# Shaping a minibinder for a Dysgonomonas acetyltransferase

The target is ribosomal-protein-serine acetyltransferase from Dysgonomonas: MIEVTDDITLYPLSVDDIFKIFNTLNEEREYMREWLPFVDTTQDAEDTGNYVRYVLQTGEQQFTIYYKDKFVGLAGFKDVDKDNHKTEIGYWLSQHAQGKGIMTQTVRRLLEYAFDEMEMNRVQIKVAINNKKSRNIPEKLGFEVEGIERDGELLVDNEYTDIAVYSLLKREYKK

The starting design is a minibinder of 78 residues: GKKFTPESPLFLLFKELKVKKKNGEISEEKYEEMMKELGEYALSFIKKNPNITIDESDEEDLKEFKEFIKEKEEEEKQ

Computed backbone of the complex, before any changes:
Amino acid sequence: MIEVTDDITLYPLSVDDIFKIFNTLNEEREYMREWLPFVDTTQDAEDTGNYVRYVLQTGEQQFTIYYKDKFVGLAGFKDVDKDNHKTEIGYWLSQHAQGKGIMTQTVRRLLEYAFDEMEMNRVQIKVAINNKKSRNIPEKLGFEVEGIERDGELLVDNEYTDIAVYSLLKREYKK
Amino acid sequence: GKKFTPESPLFLLFKELKVKKKNGEISEEKYEEMMKELGEYALSFIKKNPNITIDESDEEDLKEFKEFIKEKEEEEKQ
């Protein structure tokens, strides 16, 4: 358990999260699929279960996000490189939890975890160039745009999107 | 075809819930709630995959899962 604020708590992902994750993705499919193409391949709880099993088997640190004791999304680390002390943060938030600063505060807490506990030097966030809500998170937290991955991701409408690569270094964090 | 195996996520959840209940990590009420949801999702998955099977292995936990599924199917018919 990681406390972010009095109202925001993170829990390590576990198999008993399968149904709440699937229900959220399935109920909010039309909202989510614009920037999260995996939603269209998440058609039943077994699909979500396969993702959860992958996370548990690889040891990837993913967290469920609770706002006022209600599940609202997921955030965590991927591509952890212990030799070069770098990782990437990924996240998604329920439509109904938008506009409350939840993800910004969550990512700020995960930066502290990454730099202080995981001993990372570099954290990156990759976001589709036109996904303004997601880009707002690293921008508010002082990340620098390092570049653009041209045609970095294929979206659900068979359209490629450029991906903005944001990074933050440990020496830039906190000051 | 698709089948329920020892590595299937819904079966793994079934096992995890039984362990958590045994260890006092979840309340009886929460356990019953999650087992009800598990049954509903397993039946829904079976309906979406009409050729799905359950692994024929003699593993005790998989046999319990198979019985759990049969019980949920009978409850739905009533």

The site is mostly helical. The target offers a hydrophobic patch around Val15, Phe19, Phe22 and Ala45, along with acidic Asp16, Asp44 and Glu46, polar Asn23 and Asn50, and basic Arg53. The binder meets this surface mainly with its first two helices.

Every structure and outcome here is computed, and nothing has been measured. Each variant is built on the working design, the best so far, and compared with it. All replacements are in the binder.

## Pro9His

Binder Pro9, in helix 1, rests against target Glu46, Gly49 and Asn50. What happens when histidine takes its place?

Result: The variant scores far below the working design and is set aside. The model cannot place it reliably on the target. A plausible reason is that the imidazole needs more room than this close approach to the target helix allows.

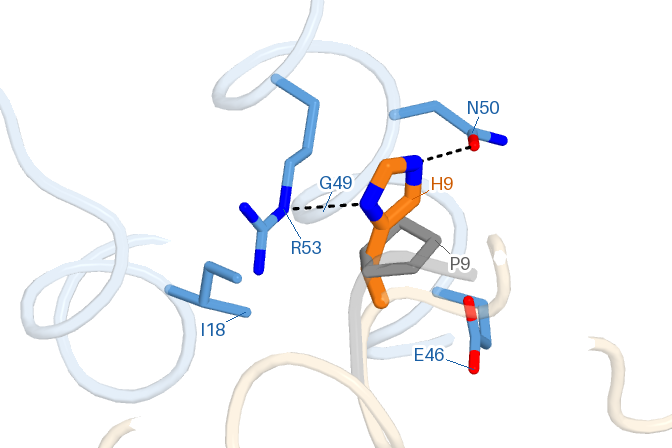
Pro9His beside target Ile18, Glu46, Gly49, Asn50 and Arg53, with the old side chain gray, the new one orange and the target residues blue. In every panel, a dashed line is a polar contact in that particular model; the text counts only contacts that most of the models share.

## Met34Asp and Leu38Pro

In binder helix 2, Met34 touches target Asp16 and Leu38 lies against target Phe19. How does the design fare with aspartate and proline there?

Result: By the model, it is far less likely to bind, and the working design stands. No dependable bound arrangement emerges. Aspartate may repel target Asp16, and proline may disrupt the helix, but their effects cannot be separated.

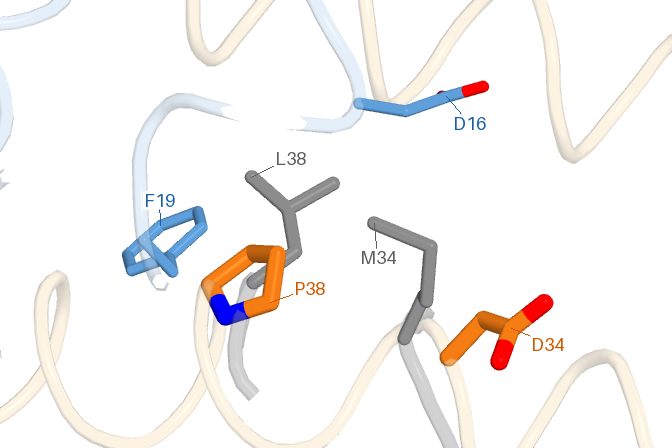
Leu38Pro and Met34Asp with target Asp16 and Phe19.

## Pro9Gly, Tyr41His and Phe45Tyr

Binder Pro9 meets target Glu46, Gly49 and Asn50. In helix 2, binder Tyr41 contacts target Phe19, Phe22 and Ala45 and hydrogen-bonds to Asn23, while binder Phe45 lies along target Asp44 and Glu46. What follows from changing all three?

Result: This variant comes out ahead in the prediction and becomes the working design. Binder Gly9 makes a backbone hydrogen bond to target Glu46. The new histidine and tyrosine keep their predecessors' packing partners, though the bond from position 41 to target Asn23 goes. Binder Leu10 trades target Phe19 for Ala45, and binder Lys48 gains a salt bridge to target Asp44. Glycine may let the backbone approach more closely, but no single replacement can claim the gain.

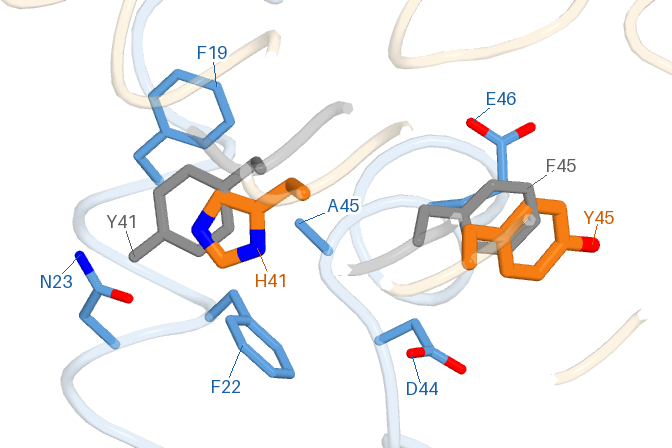
Tyr41His and Phe45Tyr among target Phe19, Phe22, Asn23, Asp44, Ala45 and Glu46.

## Phe4Ala, Ser8Val and Leu10Glu

In the binder's opening loop, Phe4 grazes target Glu46, and Ser8 lightly meets target Glu46, Asn50 and Arg53. Binder Leu10, in helix 1, sits against target Ala45 and Glu46, with a backbone hydrogen bond to the latter. Where do alanine, valine and glutamate take the design?

Result: It falls far behind in the prediction, has no trustworthy placement, and is dropped. Burying a negative charge beside target Glu46 is a likely cost, although the loop replacements may contribute.

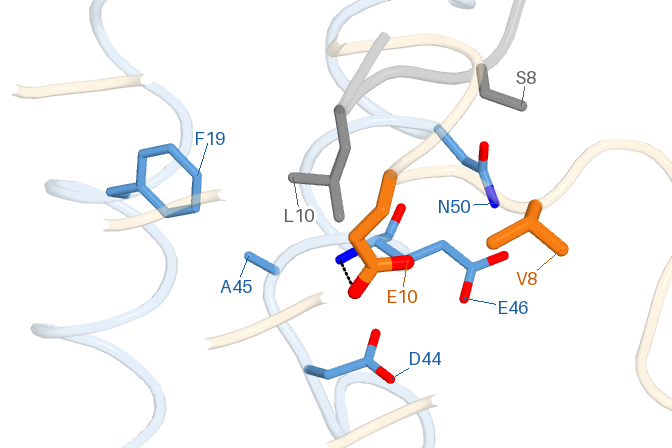
Leu10Glu and Ser8Val near target Phe19, Asp44, Ala45, Glu46 and Asn50.

## Lys20His and Glu37Trp

Binder Lys20, in helix 1, forms a salt bridge with target Asp16. Binder Glu37, in helix 2, touches target Phe19 and hydrogen-bonds to target Asn23. What comes of exchanging these charged side chains for rings?

Result: The variant is far inferior by the score and is not kept. Its position on the target is uncertain. Histidine, shorter and mostly neutral, probably cannot maintain the salt bridge, and tryptophan may crowd the space beside target Phe19.

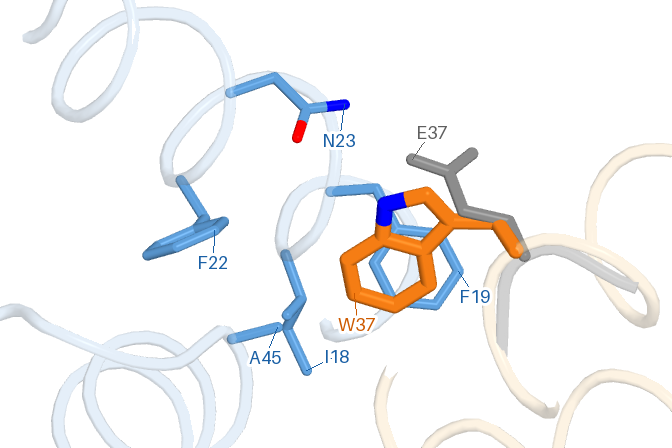
Glu37Trp, overlaid on the earlier design's pose, with target Ile18, Phe19, Phe22, Asn23 and Ala45.

## Glu16Leu and Glu37Trp

Binder Glu16, in helix 1, leans on target Val15, while binder Glu37 meets target Phe19 and Asn23. How does the same tryptophan do when paired with leucine at position 16?

Result: The modelled interaction gets much weaker, with no convincing complex, so both glutamates stay. Glu37Trp is common to this variant and the previous one, which makes it a suspect without isolating it.

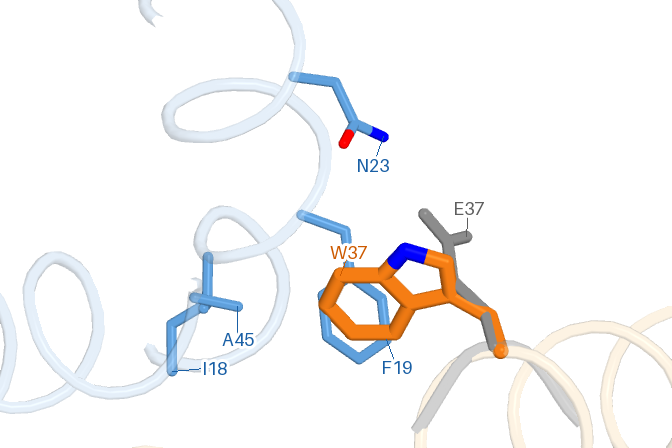
Glu37Trp, superimposed on the earlier design's pose, near target Ile18, Phe19, Asn23 and Ala45.

## Lys30Tyr and Asn49Tyr

Neither binder Lys30, in helix 2, nor binder Asn49, in the following loop, has a lasting contact with the target. What do tyrosines do at these positions?

Result: The variant scores above the working design and takes over. Binder Tyr30 brushes target Asp16, and binder Tyr49 just reaches target Asp44. Binder Leu10 regains target Phe19, while binder Lys48 loses its hydrogen bond to the backbone of target Gln43. The rings may extend the edges of the interface, though such light contacts explain little.

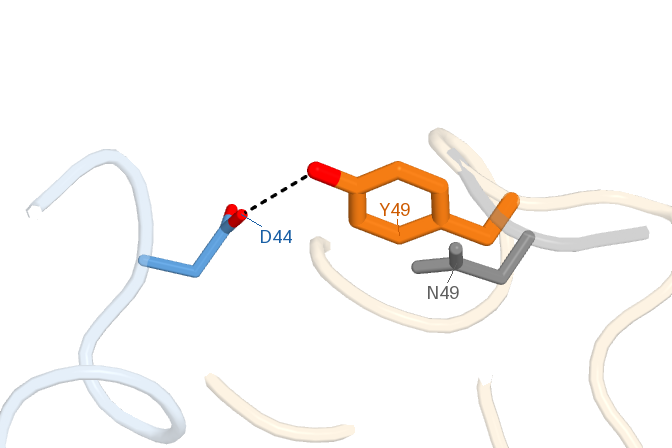
Asn49Tyr beside target Asp44.

## Gly9Arg and Leu13Val

Binder Gly9 has its backbone hydrogen bond to target Glu46, and binder Leu13, a helical turn away, nestles against target Val15 and Phe19. What if the first grows and the second shrinks?

Result: This pair scores far below the working design and is discarded. Binder Arg9 keeps the backbone bond, contacts target Glu46, Gly49, Asn50 and Arg53, and hydrogen-bonds to Asn50. Binder His41 and Lys48 gain hydrogen bonds too. Yet binder Val13 misses target Val15, and binder Leu10 loses its packing against target Ala45 and Glu46. That lost packing, together with a positive charge close to target Arg53, probably outweighs the added contacts.

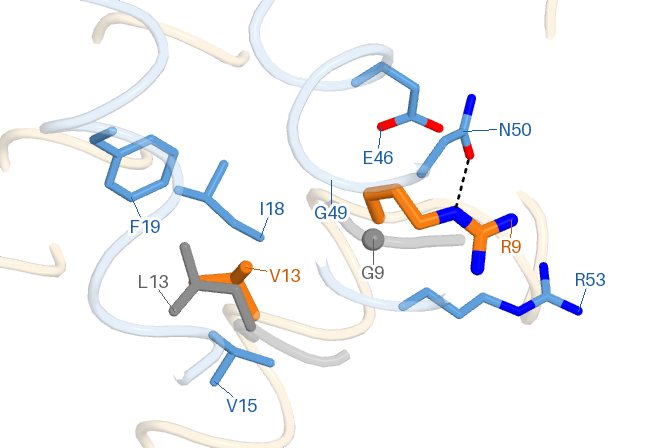
Gly9Arg and Leu13Val with target Val15, Ile18, Phe19, Glu46, Gly49, Asn50 and Arg53.

## Leu12Phe

Binder Leu12, in helix 1, lies against target Arg53. How does an aromatic ring compare?

Result: The modelled interaction gets stronger, and phenylalanine enters the working design. It keeps target Arg53 and also reaches target Val15 and Leu56, suggesting that the ring covers hydrophobic surface that leucine leaves open. Elsewhere, binder Gly9 gains a backbone hydrogen bond to target Asn50, binder Leu13 reaches target Ile18, and binder Tyr30 hydrogen-bonds to target Asp16. Binder Ser8 loses a hydrogen bond to target Glu46, and binder Leu10 leaves target Phe19.

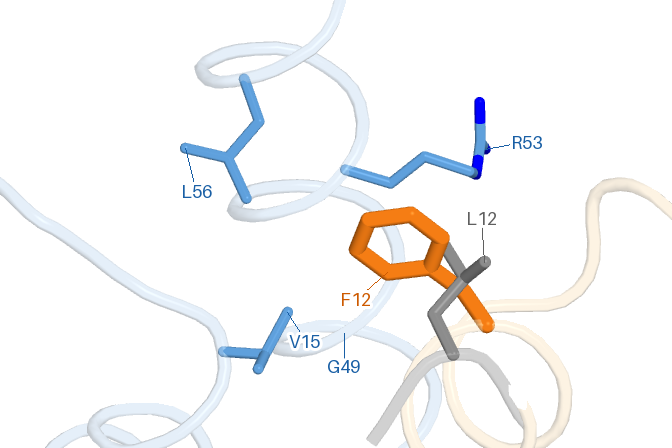
Leu12Phe among target Val15, Gly49, Arg53 and Leu56.

## Gly9Leu and Phe12Trp

Binder Gly9 now makes backbone hydrogen bonds to target Glu46 and Asn50, and binder Phe12 covers target Val15, Arg53 and Leu56. What is the effect of enlarging both?

Result: The variant comes out far behind in the prediction, and neither replacement stays. Binder Leu9 contacts target Ala45 and Glu46 without glycine's bonds, and binder Trp12 adds target Ile18. The binder shifts: its Lys2 and Phe4 gain contacts, while its Glu7 and Leu10 lose backbone hydrogen bonds. Bulk at position 9 may push the helix out of place, though tryptophan could share the blame.

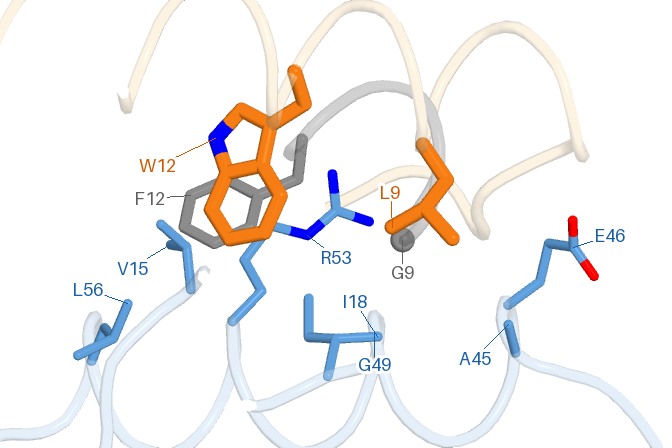
Phe12Trp and Gly9Leu with target Val15, Ile18, Ala45, Glu46, Gly49, Arg53 and Leu56.

## Ile52Val

Binder Ile52 sits in a loop with no regular partner on the target. What does trimming it by one carbon do?

Result: The two designs are about level by the score, so isoleucine remains. Valine also lacks a steady target contact, which probably explains the indifference. Binder Ser8 recovers its hydrogen bond to target Glu46, while binder Tyr30 loses packing against target Asp16.

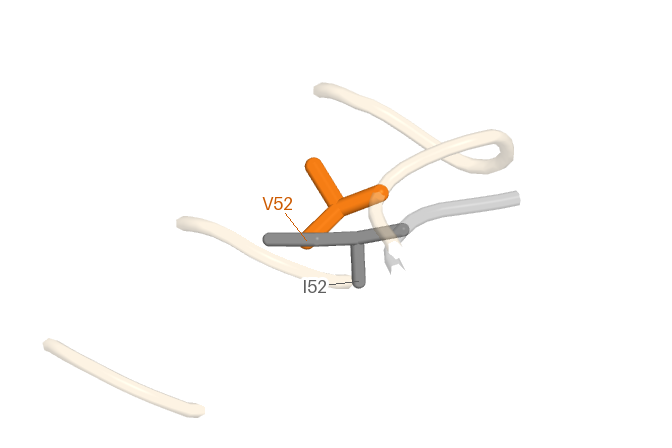
Ile52Val, with no target residue close enough to draw.

## Glu7Asp and Phe12Tyr

Binder Glu7, in the opening loop, has a backbone hydrogen bond to target Arg53, and binder Phe12 meets target Val15, Arg53 and Leu56. How do a shorter acid and an added hydroxyl fare?

Result: The variant is about as likely to bind, by the model, and the working design is unchanged. Both new residues retain the old contacts. The backbone bond presumably depends little on side-chain length, and tyrosine offers much the same ring.

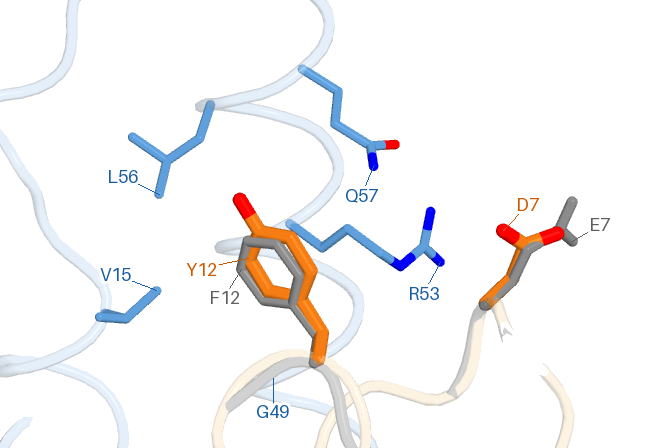
Phe12Tyr and Glu7Asp near target Val15, Gly49, Arg53, Leu56 and Gln57.

## Ala42Ile and Asp61Tyr

Binder Ala42, in helix 2, and binder Asp61, in helix 3, make no sustained contact with the target. What happens with larger side chains here?

Result: The variant is superior by the score, and both replacements are carried forward. Neither new residue engages the target steadily, so the contacts do not explain the gain. Improved packing within the binder is one possibility.

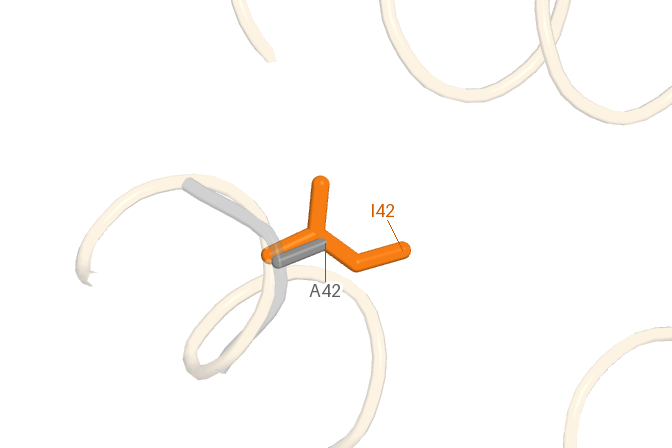
Ala42Ile, with no target residue within drawing distance.

## Gly9Tyr

Binder Gly9 bonds through its backbone to target Glu46 and Asn50. What does tyrosine bring as the sole replacement?

Result: By the model, binding becomes far less likely, and glycine stays. The variant finds no reliable seat on the target. Together with the histidine, arginine and leucine variants, this suggests that position 9 has little room for a side chain.

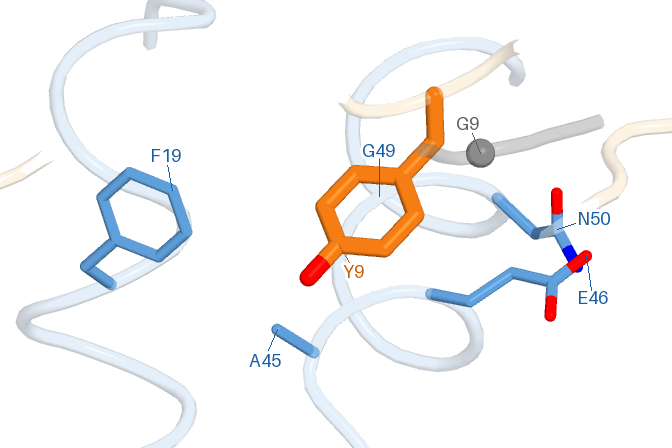
Gly9Tyr beside target Phe19, Ala45, Glu46, Gly49 and Asn50.

## Ser8His, Phe12Tyr and Leu13Phe

Binder Ser8 skims target Glu46 and Asn50, binder Phe12 covers target Val15, Arg53 and Leu56, and binder Leu13 fits against target Val15, Ile18 and Phe19. How does the design respond to rings at all three positions?

Result: It scores far below the working design and is left aside, with its bound geometry unresolved. Since Phe12Tyr is tolerated alongside Glu7Asp, suspicion falls on the other replacements. Phenylalanine may overfill the space that binder Leu13 occupies.

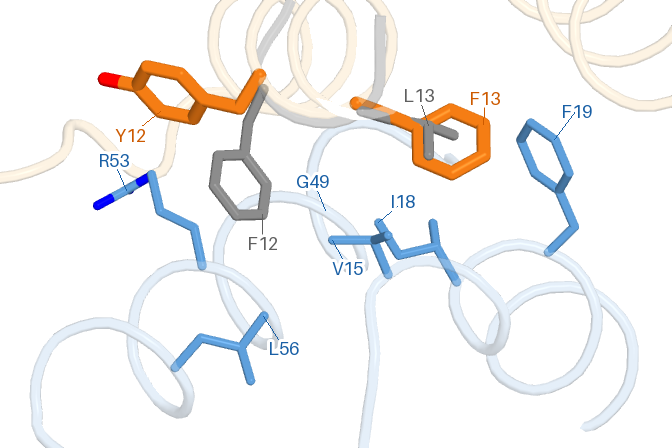
Leu13Phe and Phe12Tyr, laid onto the earlier design's pose, with target Val15, Ile18, Phe19, Gly49, Arg53 and Leu56.

## Lys20Phe

Binder Lys20 rests on target Val15 and pairs its charge with target Asp16. Which way does phenylalanine move the prediction?

Result: The modelled interaction gets much weaker, and lysine is retained. No credible placement emerges. The loss of the salt bridge is a likely cause, consistent with the variant containing Lys20His, though the ring may also fit poorly.

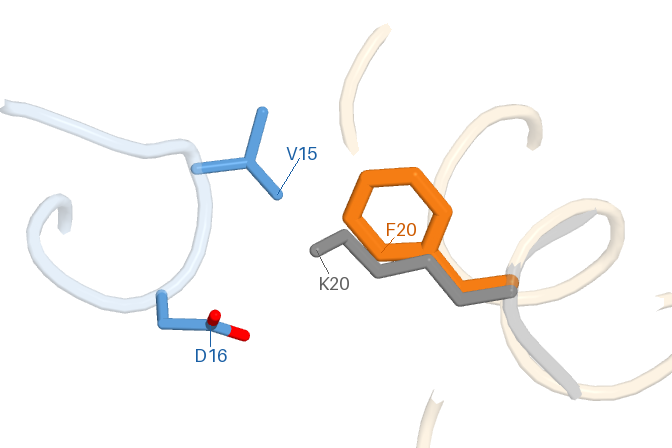
Lys20Phe, overlaid on the earlier design's pose, beside target Val15 and Asp16.

## Val19Ile and Glu64Leu

Binder Val19, in helix 1, and binder Glu64, in helix 3, have no persistent target contacts. What follows when they become isoleucine and leucine?

Result: The prediction is roughly a tie, and the working design stands. Neither new side chain settles against the target, which may be why so little changes.

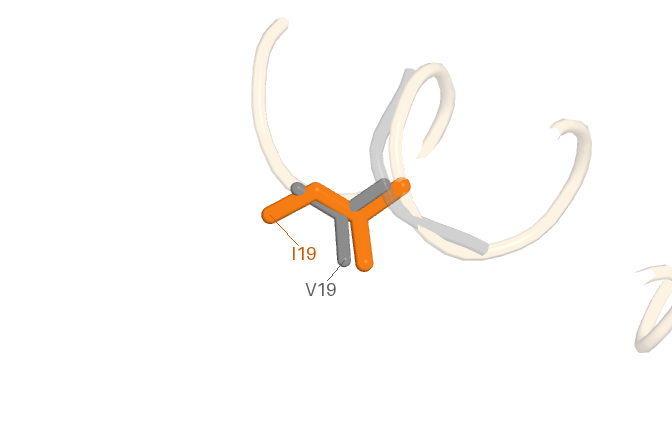
Val19Ile, with no target residue near enough to show.

## The final design

The best design overall carries Pro9Gly, Leu12Phe, Lys30Tyr, Tyr41His, Ala42Ile, Phe45Tyr, Asn49Tyr and Asp61Tyr. It scores far above the starting design, and the model is confident of its interface.

Its sequence is: GKKFTPESGLFFLFKELKVKKKNGEISEEYYEEMMKELGEHILSYIKKYPNITIDESDEEYLKEFKEFIKEKEEEEKQ

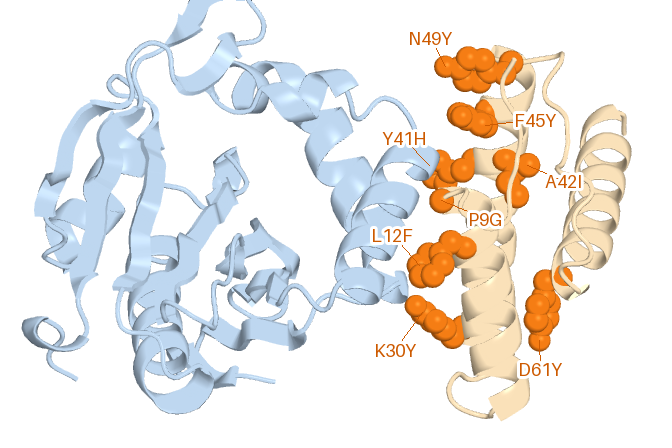
The whole final complex, with the target pale blue, the binder pale orange and the side chains that differ from the start as orange spheres.

## What does this target want from a binder?

On binder helix 1, the predictions favor glycine at position 9, where the backbone bonds to target Glu46 and Asn50, with hydrophobic side chains nearby. Binder Leu10 meets target Ala45 and Glu46, and binder Leu13 fits target Val15, Ile18 and Phe19. An aromatic ring at position 12 spans target Val15, Arg53 and Leu56. Phenylalanine there is the only gain traced to a single replacement, and tyrosine appears comparable. Position 20 favors lysine opposite target Asp16.

On helix 2, the favored design surrounds target Phe19 with binder Met34, Glu37, Leu38 and His41, the glutamate also bonding to target Asn23. Binder Tyr30 hydrogen-bonds to target Asp16, binder Tyr45 lies along target Asp44 and Glu46, and binder Lys48 pairs with target Asp44. These preferences are less certain, because none is tested alone.

The predictions argue most directly against bulk at binder position 9 and against trading the charge at 20 for a ring. Combined replacements also counsel caution with acids at 10 or 34, proline at 38, tryptophan at 37, and a smaller or larger side chain at 13. A close fit with compatible charges appears to matter more to predicted binding than simply adding contacts.